A glutamate on one of the target's helices sits at the centre of this site, with a hydrophobic patch and an arginine to one side and a stretch of strand and loop to the other. The target is a PPM-type phosphatase domain-containing protein from Streptomycetaceae, and the binder is a 126-residue nanobody. All structures and binding outcomes here are computed, and none is measured.

Target sequence: MGIDLQLHDSRPHWPSRRSTRRPTLVRESHKHGEALAQLIAKLPSNTSGKLWMVDPYNDTVFNEQEAEAALREIPDLLDRCTDDSQAEAVRDLTAFLEDCATTPGSYLVFVGD

Starting nanobody: EVQLVESGGGLVQAGGSLRLFCAASGFPNRLRSMAWLRQAPGKRREWVADIVYLGITFYADSVKDRFTISRDNAKNTVSLQMNSLKPEDTAIYFCARPALASDSDDDDIDSSYDYWGQGTQVTVSS

In silico complex, binder last:
């Protein structure tokens, strides 16, 4: 079980045989999905928090503002890390959140199982 | 015309301290994450520290608790305070900006950054 990350340069659109639109996917990460899922699953309930709302079993999509809000939660997530694998996952997530928050029109997709 | 200019390098005895500075100019929007990397003689370039635009910091294990990265958005500068220096810290130190988009499978650390400074030499004598 894991959560993969995808950065899209516009509203997410995956190519199909019938689509002529270019794919929106710009960057993705598969390396840290299990560690990220572990951290997300252990977050305390916070209905106003962005990271708590990530669903490990579905796709969750953040716009620029949601990505910026999630960045403010990163120090707490770092404090919850118990090993280097989790810390590396948080560093990777932080890079994606920053890219999304600073790139107009972009979206960050958390790809669950 | 993005420019990154490092300064503050020099010769210092083991156990000493130095503070490096990186002046950034020409970025069109708010300053994003910045990084310090270093290259020791005969070695590959290695990552040292990051600072994200909200002040979140990350450090390589070899420098954790000894180095502190910080930024001054009013002066558009990033700095690296280096304490308890060891001869192993001898290197050219580079300020760099992480690239926004690339495939995640690239093993070349240099391709993860789209702008680099010229570097500043730090030499730690025993």
């Amino acid at each position: 079980m894991g959560i993969d990350l995808q950065l899209h340069d516009s509203r997410p659109h995956w190519p199909s045989r019938r689509s002529t639109r270019r794919p929106t996917l710009v960057r993705e990460s598969h390396k840290h999905g299990e560690a990220l899922a572990q951290l997300i699953a252990k977050l305390p309930s916070n209905t106003s928090g962005k990271l708590w709302m990530v669903d490990p079993y579905n796709d969750t999509v953040f716009n620029e503002q949601e990505a910026e809000a999630a960045l403010r939660e990163i120090p707490d997530l770092l404090d919850r890390c118990t090993d280097d694998s989790q810390a590396e996952a948080v560093r990777d997530l932080t890079a994606f959140l920053e890219d999304c928050a600073t790139t107009p029109g972009s979206y960050l997709v958390f790809v669950g199982d | 015309e993005v420019q990154l200019v490092e300064s503050g390098g020099g010769l210092v005895q083991a156990g000493g301290s130095l503070r490096l500075f990186c002046a950034a100019s020409g970025f069109p929007n708010r300053l994003r994450s910045m990084a310090w990397l270093r290259q020791a003689p005969g070695k590959r370039r290695e990552w040292v520290a990051d600072i994200v635009y909200l002040g979140i910091t990350f450090y390589a294990d070899s420098v954790k608790d000894r180095f502190t990265i910080s930024r001054d958005n009013a002066k558009n500068t990033v700095s690296l305070q280096m304490n308890s220096l060891k001869p192993e810290d001898t290197a050219i130190y580079f300020c760099a900006r992480p690239a926004l988009a690339s495939d995640s499978d690239d093993d070349d650390i240099d391709s993860s950054y789209d702008y680099w400074g010229q570097g500043t030499q730090v030499t730690v004598s025993s």

Numbering is sequential along each chain and follows no antibody scheme. The central glutamate is target E98, which at the start hydrogen-bonds to binder S33 in CDR1 and to the backbone of binder Y53 in CDR2. The binder's L54, I56 and F58 cover the patch formed by target L71, I74, L78 and V90, while its W47 and D50 meet target R91. Each trial changes the current lead, the best design so far, and is judged against it.

Grafting Y53->H/F58->W onto the starting design loosens its predicted grip on the target. Both changes fall in CDR2, where Y53 hydrogen-bonds to target E68 and lies against L71, E98 and T102, and binder F58 nestles among target L78, V90, R91 and T94. The variant cannot be placed reliably. Histidine may cover too little surface or tryptophan may need too much room, but the trial cannot separate the two.

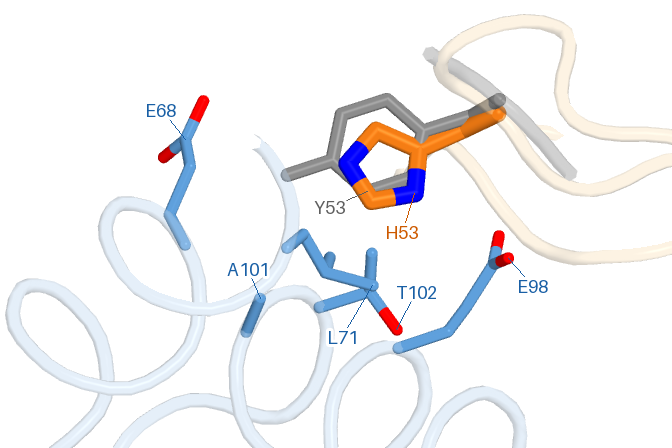
Y53->H beside target E68, L71, E98 and T102, with the old side chain gray, the new one orange and target residues blue. Each close-up shows one of several predicted models, with close polar atoms joined by dashes; a bond that most other predictions lack is treated as absent in the text.

Predicted binding with S102->E holds about level. The CDR3 serine only grazes target R27, and the glutamate only grazes target E28. Neither is closely engaged, which may be why the added charge matters little. The starting design remains the current lead.

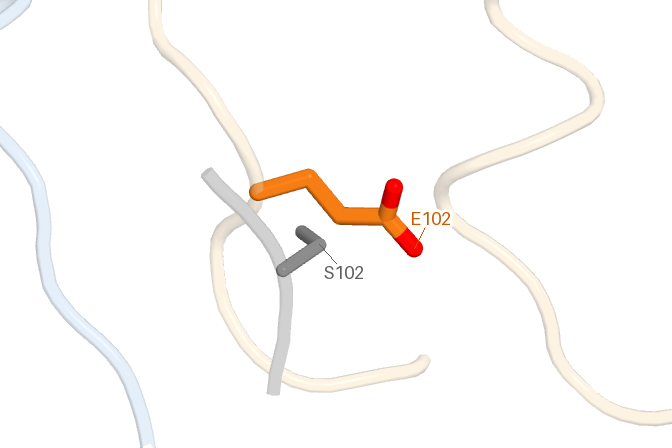
S102->E, with the old binder laid onto the new pose and no target residue near enough to draw.

Variant G55->N/L100->I is predicted to be affinity-enhancing. Position 55 in CDR2 has no steady contact before or after. In CDR3, L100 rests against target D99, whereas isoleucine just brushes target R27 and D99, and farther along the loop S104 gains a hydrogen bond to target S29. The loop may settle differently, although neither change can be credited alone. Both are carried forward.

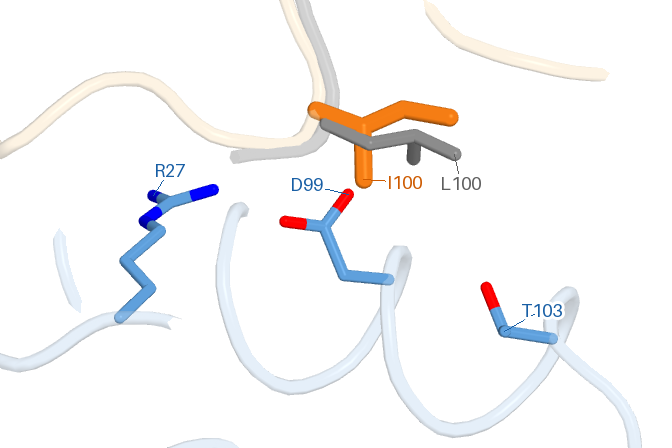
L100->I near target R27, D99 and T103.

Binding after R32->N/Y113->W is computed to be far weaker. In the current lead, R32 of CDR1 forms salt bridges with target E98 and D99 and leans on T102, while Y113 of CDR3 scarcely reaches target R91. No dependable structure emerges for the variant. Asparagine has neither the charge nor the reach to serve that acidic pair, making it the likelier cause, though the tryptophan may contribute.

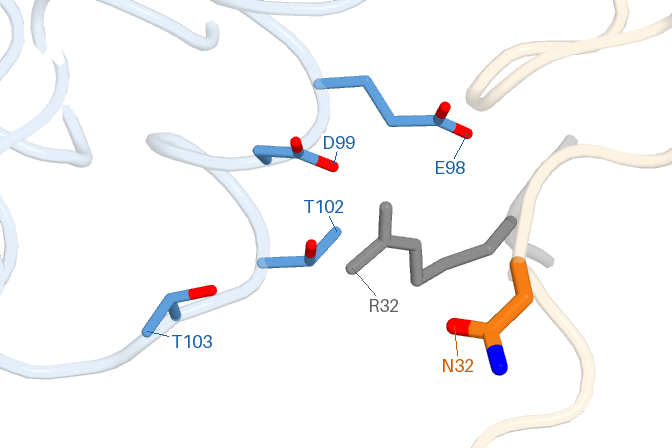
R32->N near target E98, D99, T102 and T103.

Per the model, V52->G/D105->F probably lowers affinity sharply. V52 in CDR2 sits against target T94 and E98, and glycine keeps only a faint touch on E98. In CDR3, D105 hydrogen-bonds to the backbone of target K31, while phenylalanine finds no steady partner. Binder S33 also loses its backbone hydrogen bond to target E98, and binder S104 its bond to target S29, so the disturbance appears to spread beyond the changed residues.

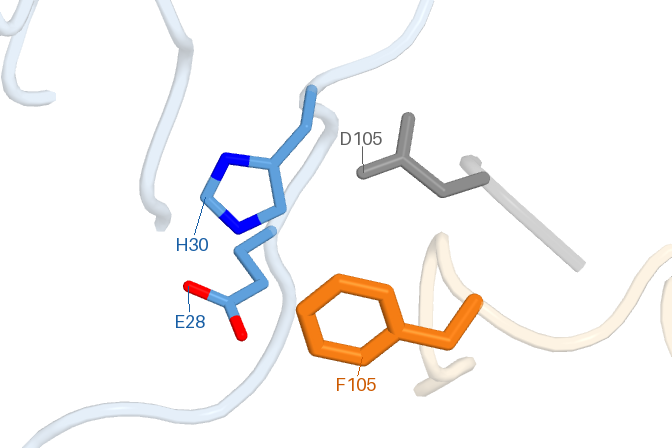
D105->F near target E28 and H30, with the old binder laid onto the new pose.

Grafting I100->P/A101->S onto the current lead loosens its modelled grip. In CDR3, proline trades light contact with target R27 and D99 for a backbone hydrogen bond to R27, and serine brushes that arginine where alanine had no steady contact. These contacts do not explain the decline, though proline might restrict the loop unfavorably.

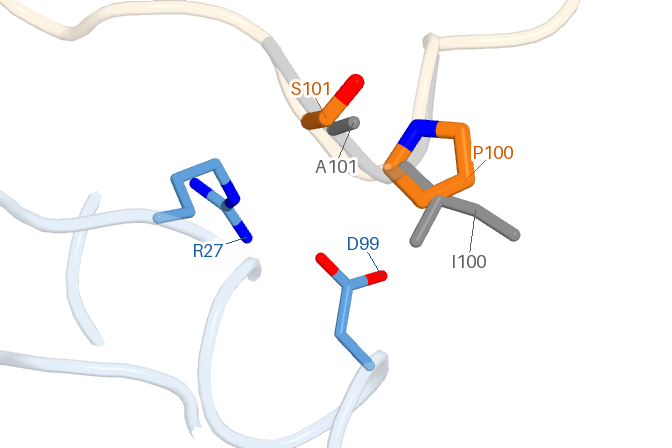
I100->P/A101->S near target R27 and D99.

Predicted binding with D50->Y/V52->K/I56->W worsens greatly. These CDR2 changes remove the acid that pairs with target R91, put a long cation where valine fits against target T94 and E98, and enlarge the residue lying on target L71 and I74. The variant's position on the target is uncertain, so lost charge pairing and crowding are both plausible causes.

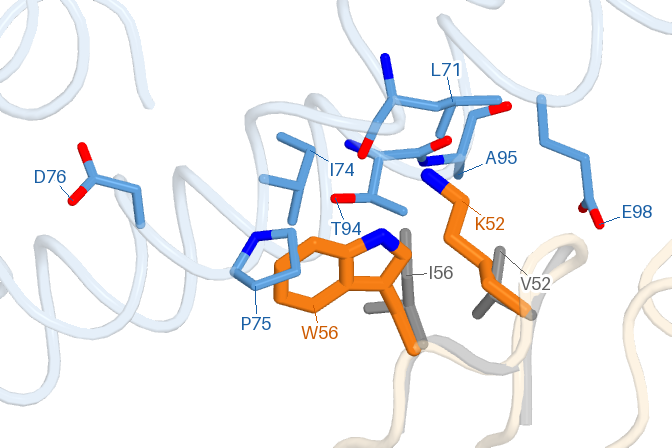
V52->K/I56->W near target L71, I74, T94 and E98, with the variant laid onto the earlier design's pose.

Variant R32->I/V52->T/I100->L is predicted to be strongly affinity-lowering, and its contacts cannot be trusted. Isoleucine cannot replace the salt bridges from binder R32 to target E98 and D99, and threonine adds polarity where valine packs. Leucine at binder position 100 merely restores the starting residue. As with asparagine earlier, suspicion falls on the loss of the arginine, without isolating it.

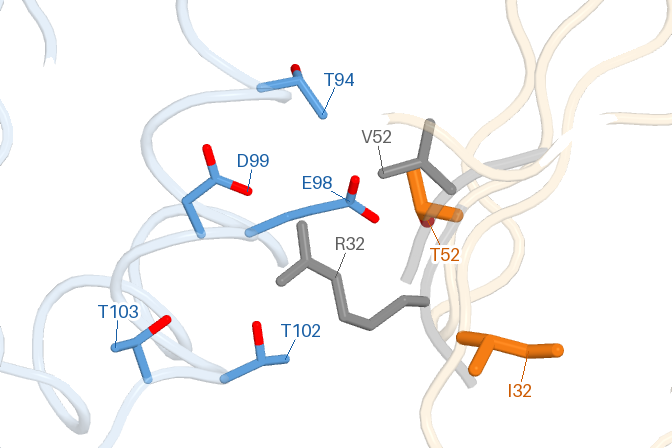
R32->I/V52->T near target T94, E98, D99 and T102.

Binding after D50->Q/D105->L is expected to be much weaker. Glutamine stays polar but lacks the charge that binder D50 offers target R91. Leucine's side chain cannot accept a hydrogen bond from the backbone of target K31, as binder D105 does. The model finds no convincing arrangement, and either loss could be responsible.

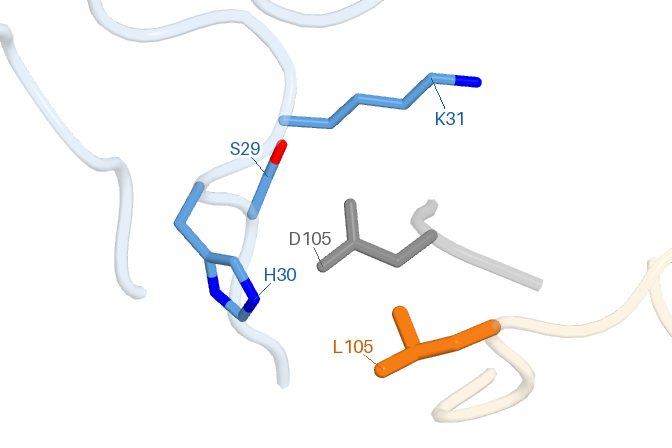
D105->L near target S29, H30 and K31.

Per the model, V52->H/I100->Q probably leaves affinity about the same. Histidine preserves the packing against target T94 and E98 and adds a hydrogen bond to E98. Glutamine rests on target D99 and hydrogen-bonds to T103 and, through its backbone, to R27. Binder I56 also gains contact with target T94. The cost of stripping water from these polar groups may offset their new bonds, and neither change is kept.

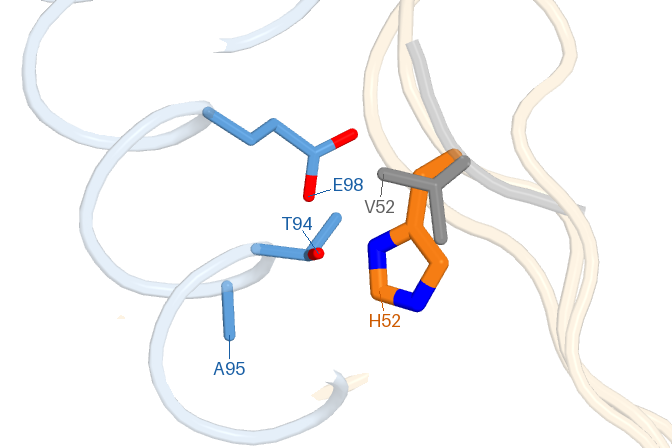
V52->H near target T94, A95 and E98.

Grafting A99->R onto the current lead loosens its predicted grip. Alanine and arginine at this CDR3 position both skim target R27, but the hydrogen bond from binder S104 to target S29 disappears. A bulky cation close to another arginine may push the loop out of place.

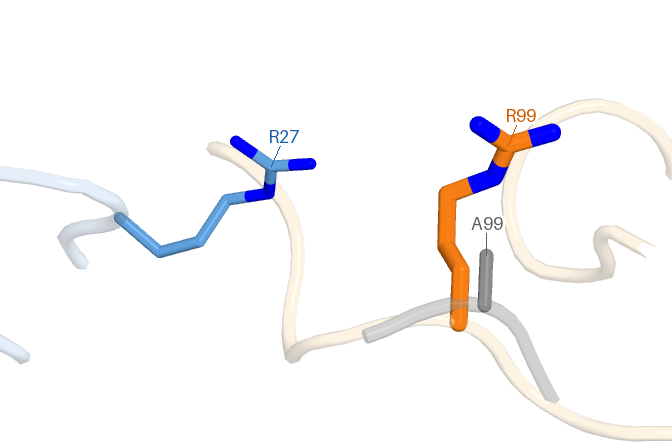
A99->R near target R27.

Modelled binding with N29->F/Y53->L worsens sharply. N29 in CDR1 makes only glancing contact with target T102, whereas Y53 in CDR2 spans target E68, L71, E98 and T102. Leucine gives up the ring and its hydroxyl, and phenylalanine puts a large nonpolar group in place of a small polar one. Without a reliable structure, the loss cannot be assigned to either.

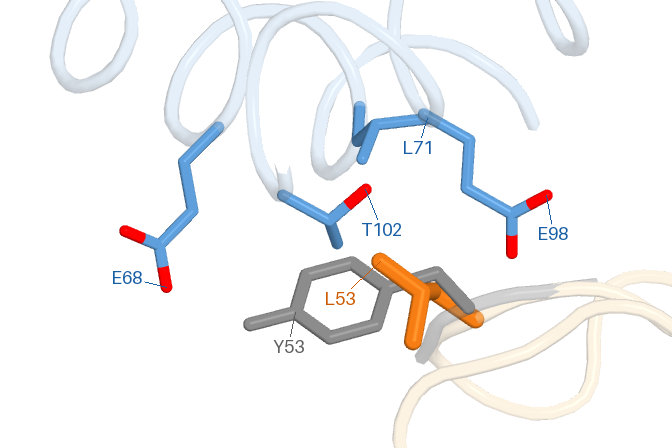
Y53->L near target E68, L71, E98 and T102.

Variant A101->F/S102->A/S104->Y is predicted to be affinity-enhancing. Where binder A101 had no steady contact, phenylalanine reaches from CDR3 to target L7, V26, D99 and T103. Meanwhile binder position 102 loses a backbone hydrogen bond to target R27, and Y104 exchanges the bond to target S29 for slight contact with R27 and D92. Burial of the new ring against leucine and valine plausibly outweighs these losses. All three changes enter the current lead.

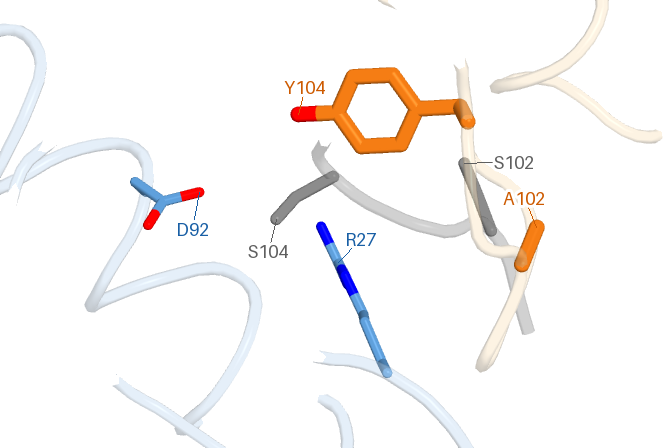
S102->A/S104->Y near target R27 and D92, with the old binder laid onto the new pose.

Binding after Y104->S is computed to be stronger. Unlike the loosely engaged tyrosine, the restored serine hydrogen-bonds to target R27 and D92 and sits against S29. Nearby, binder D105 gains a hydrogen bond to the backbone of target H30, and binder D107 a salt bridge with target K31. A small hydroxyl side chain seems to let CDR3 lie close along this polar surface. The reversion is kept, and it implies that the preceding gain belongs to A101->F/S102->A.

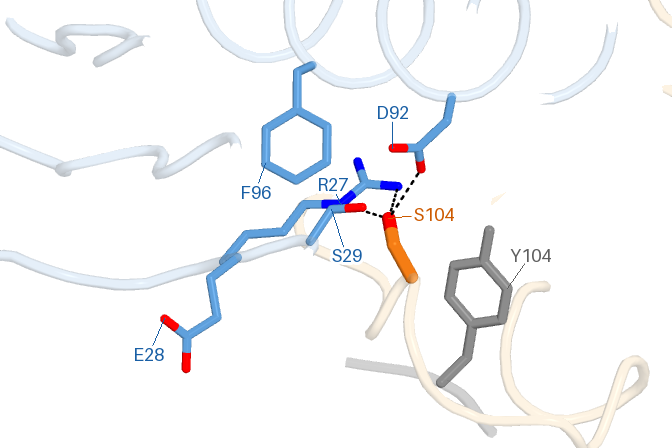
Y104->S near target R27, S29 and D92, with the old binder laid onto the new pose.

Per the model, Y53->L/T57->I probably boosts affinity. In the current lead, Y53 no longer hydrogen-bonds to target E68. Leucine gives up packing against target E68 and T102 but retains it on L71 and E98, along with the backbone bond to E98. Position 57, also in CDR2, just reaches target L78 with either side chain. The contacts leave the gain unexplained, and both changes are kept. Since leucine is acceptable here, the earlier decline with N29->F/Y53->L may reflect the phenylalanine or the different surrounding sequence.

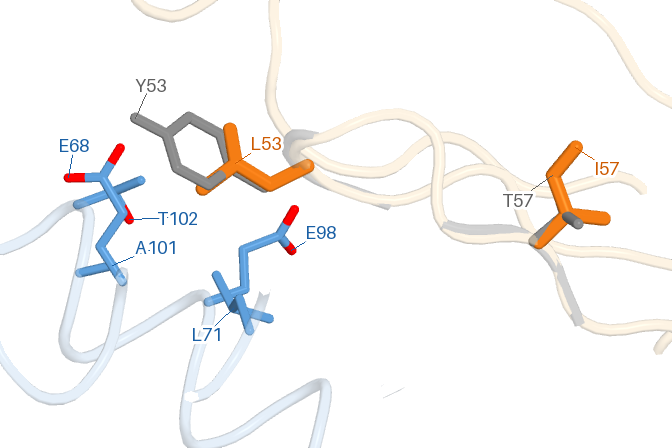
Y53->L/T57->I, shown with target E68, L71, E98 and T102.

Grafting L53->G/I57->P onto the current lead greatly loosens its predicted grip, leaving no well-defined complex. Glycine removes the side chain that covers target L71 and E98. Proline replaces a residue that hardly meets target L78, but it also constrains the backbone and removes an amide hydrogen. Either could distort CDR2.

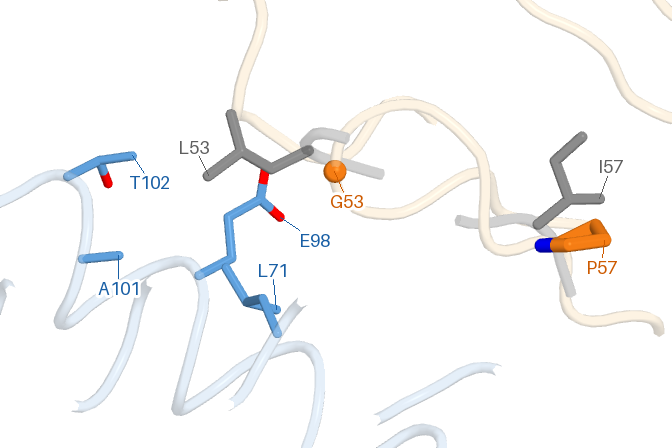
L53->G/I57->P, shown with target L71, E98, A101 and T102.

Predicted binding with S33->Y/D50->R worsens severely. Binder S33 holds target E98 through both side chain and backbone, an approach probably too close for tyrosine. Arginine at binder position 50 turns the partner of target R91 into a like charge. Both explanations are inferences, since the variant cannot be positioned with confidence.

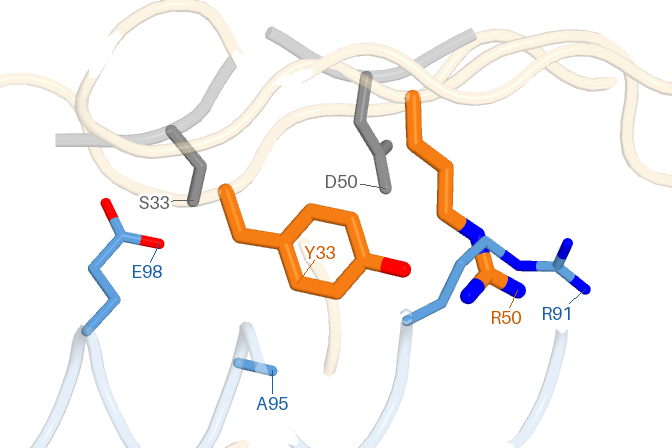
S33->Y/D50->R near target R91, A95 and E98.

Variant F58->W/S104->Q is predicted to be strongly affinity-lowering, and its pose is unresolved. Tryptophan may overfill the space that binder F58 occupies among target L78, V90, R91 and T94. Glutamine may be too long to reproduce the serine's bonds to target R27 and D92. Both trials containing F58->W fare worse, though each carries another change.

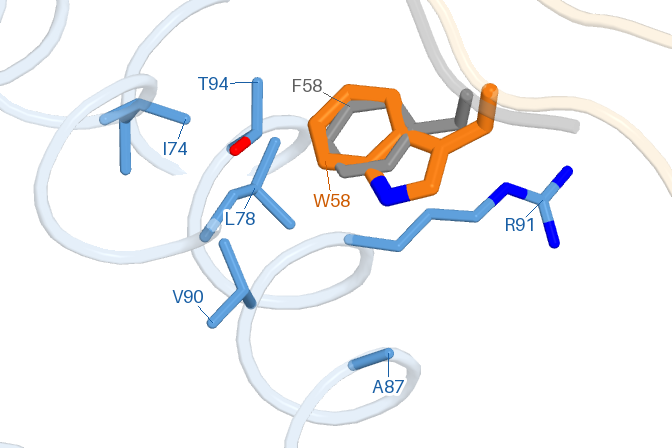
F58->W near target L78, V90, R91 and T94.

The best design overall carries Y53->L/G55->N/T57->I/L100->I/A101->F/S102->A. It is predicted to bind far better than the start, and its interface is modelled with confidence.

Final nanobody: EVQLVESGGGLVQAGGSLRLFCAASGFPNRLRSMAWLRQAPGKRREWVADIVLLNIIFYADSVKDRFTISRDNAKNTVSLQMNSLKPEDTAIYFCARPAIFADSDDDDIDSSYDYWGQGTQVTVSS

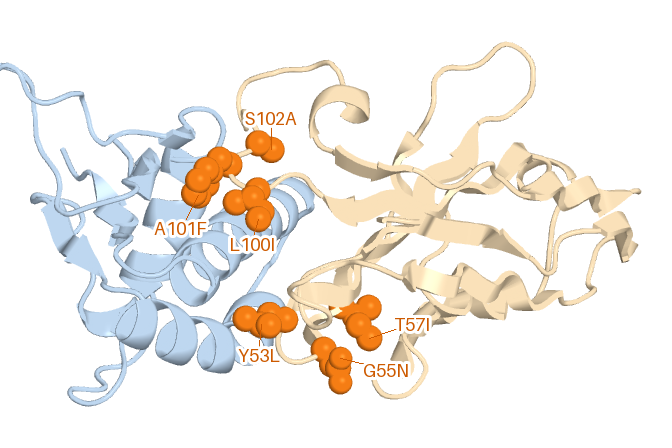
The final complex, with the target pale blue, the binder pale orange and side chains that differ from the start as orange spheres.

The predictions favor a binder that complements the target's helical charges: arginine at 32 for target E98 and D99, a small hydrogen-bonding serine at 33 for target E98, and aspartate at 50 with W47 for target R91. Nonpolar side chains at binder positions 53, 54, 56 and 58 cover the hydrophobic patch, with leucine sufficient at 53 and phenylalanine apparently preferred at 58. Binder position 52 seems to need packing against target T94 and E98, which valine or histidine supplies.

In CDR3, the predictions favor phenylalanine at 101 against target L7 and V26, serine at 104 between target R27 and D92, and aspartates at 105 and 107 for the target loop at H30 and K31. Single changes argue against arginine at binder position 99 and tyrosine at 104. Combined changes suggest also avoiding the removal or reversal of paired charges, glycine at packed CDR2 positions, proline in the contact loops, nonpolar residues at 105 and extra bulk where the fit is already close. Added hydrogen bonds alone do not guarantee better predicted binding.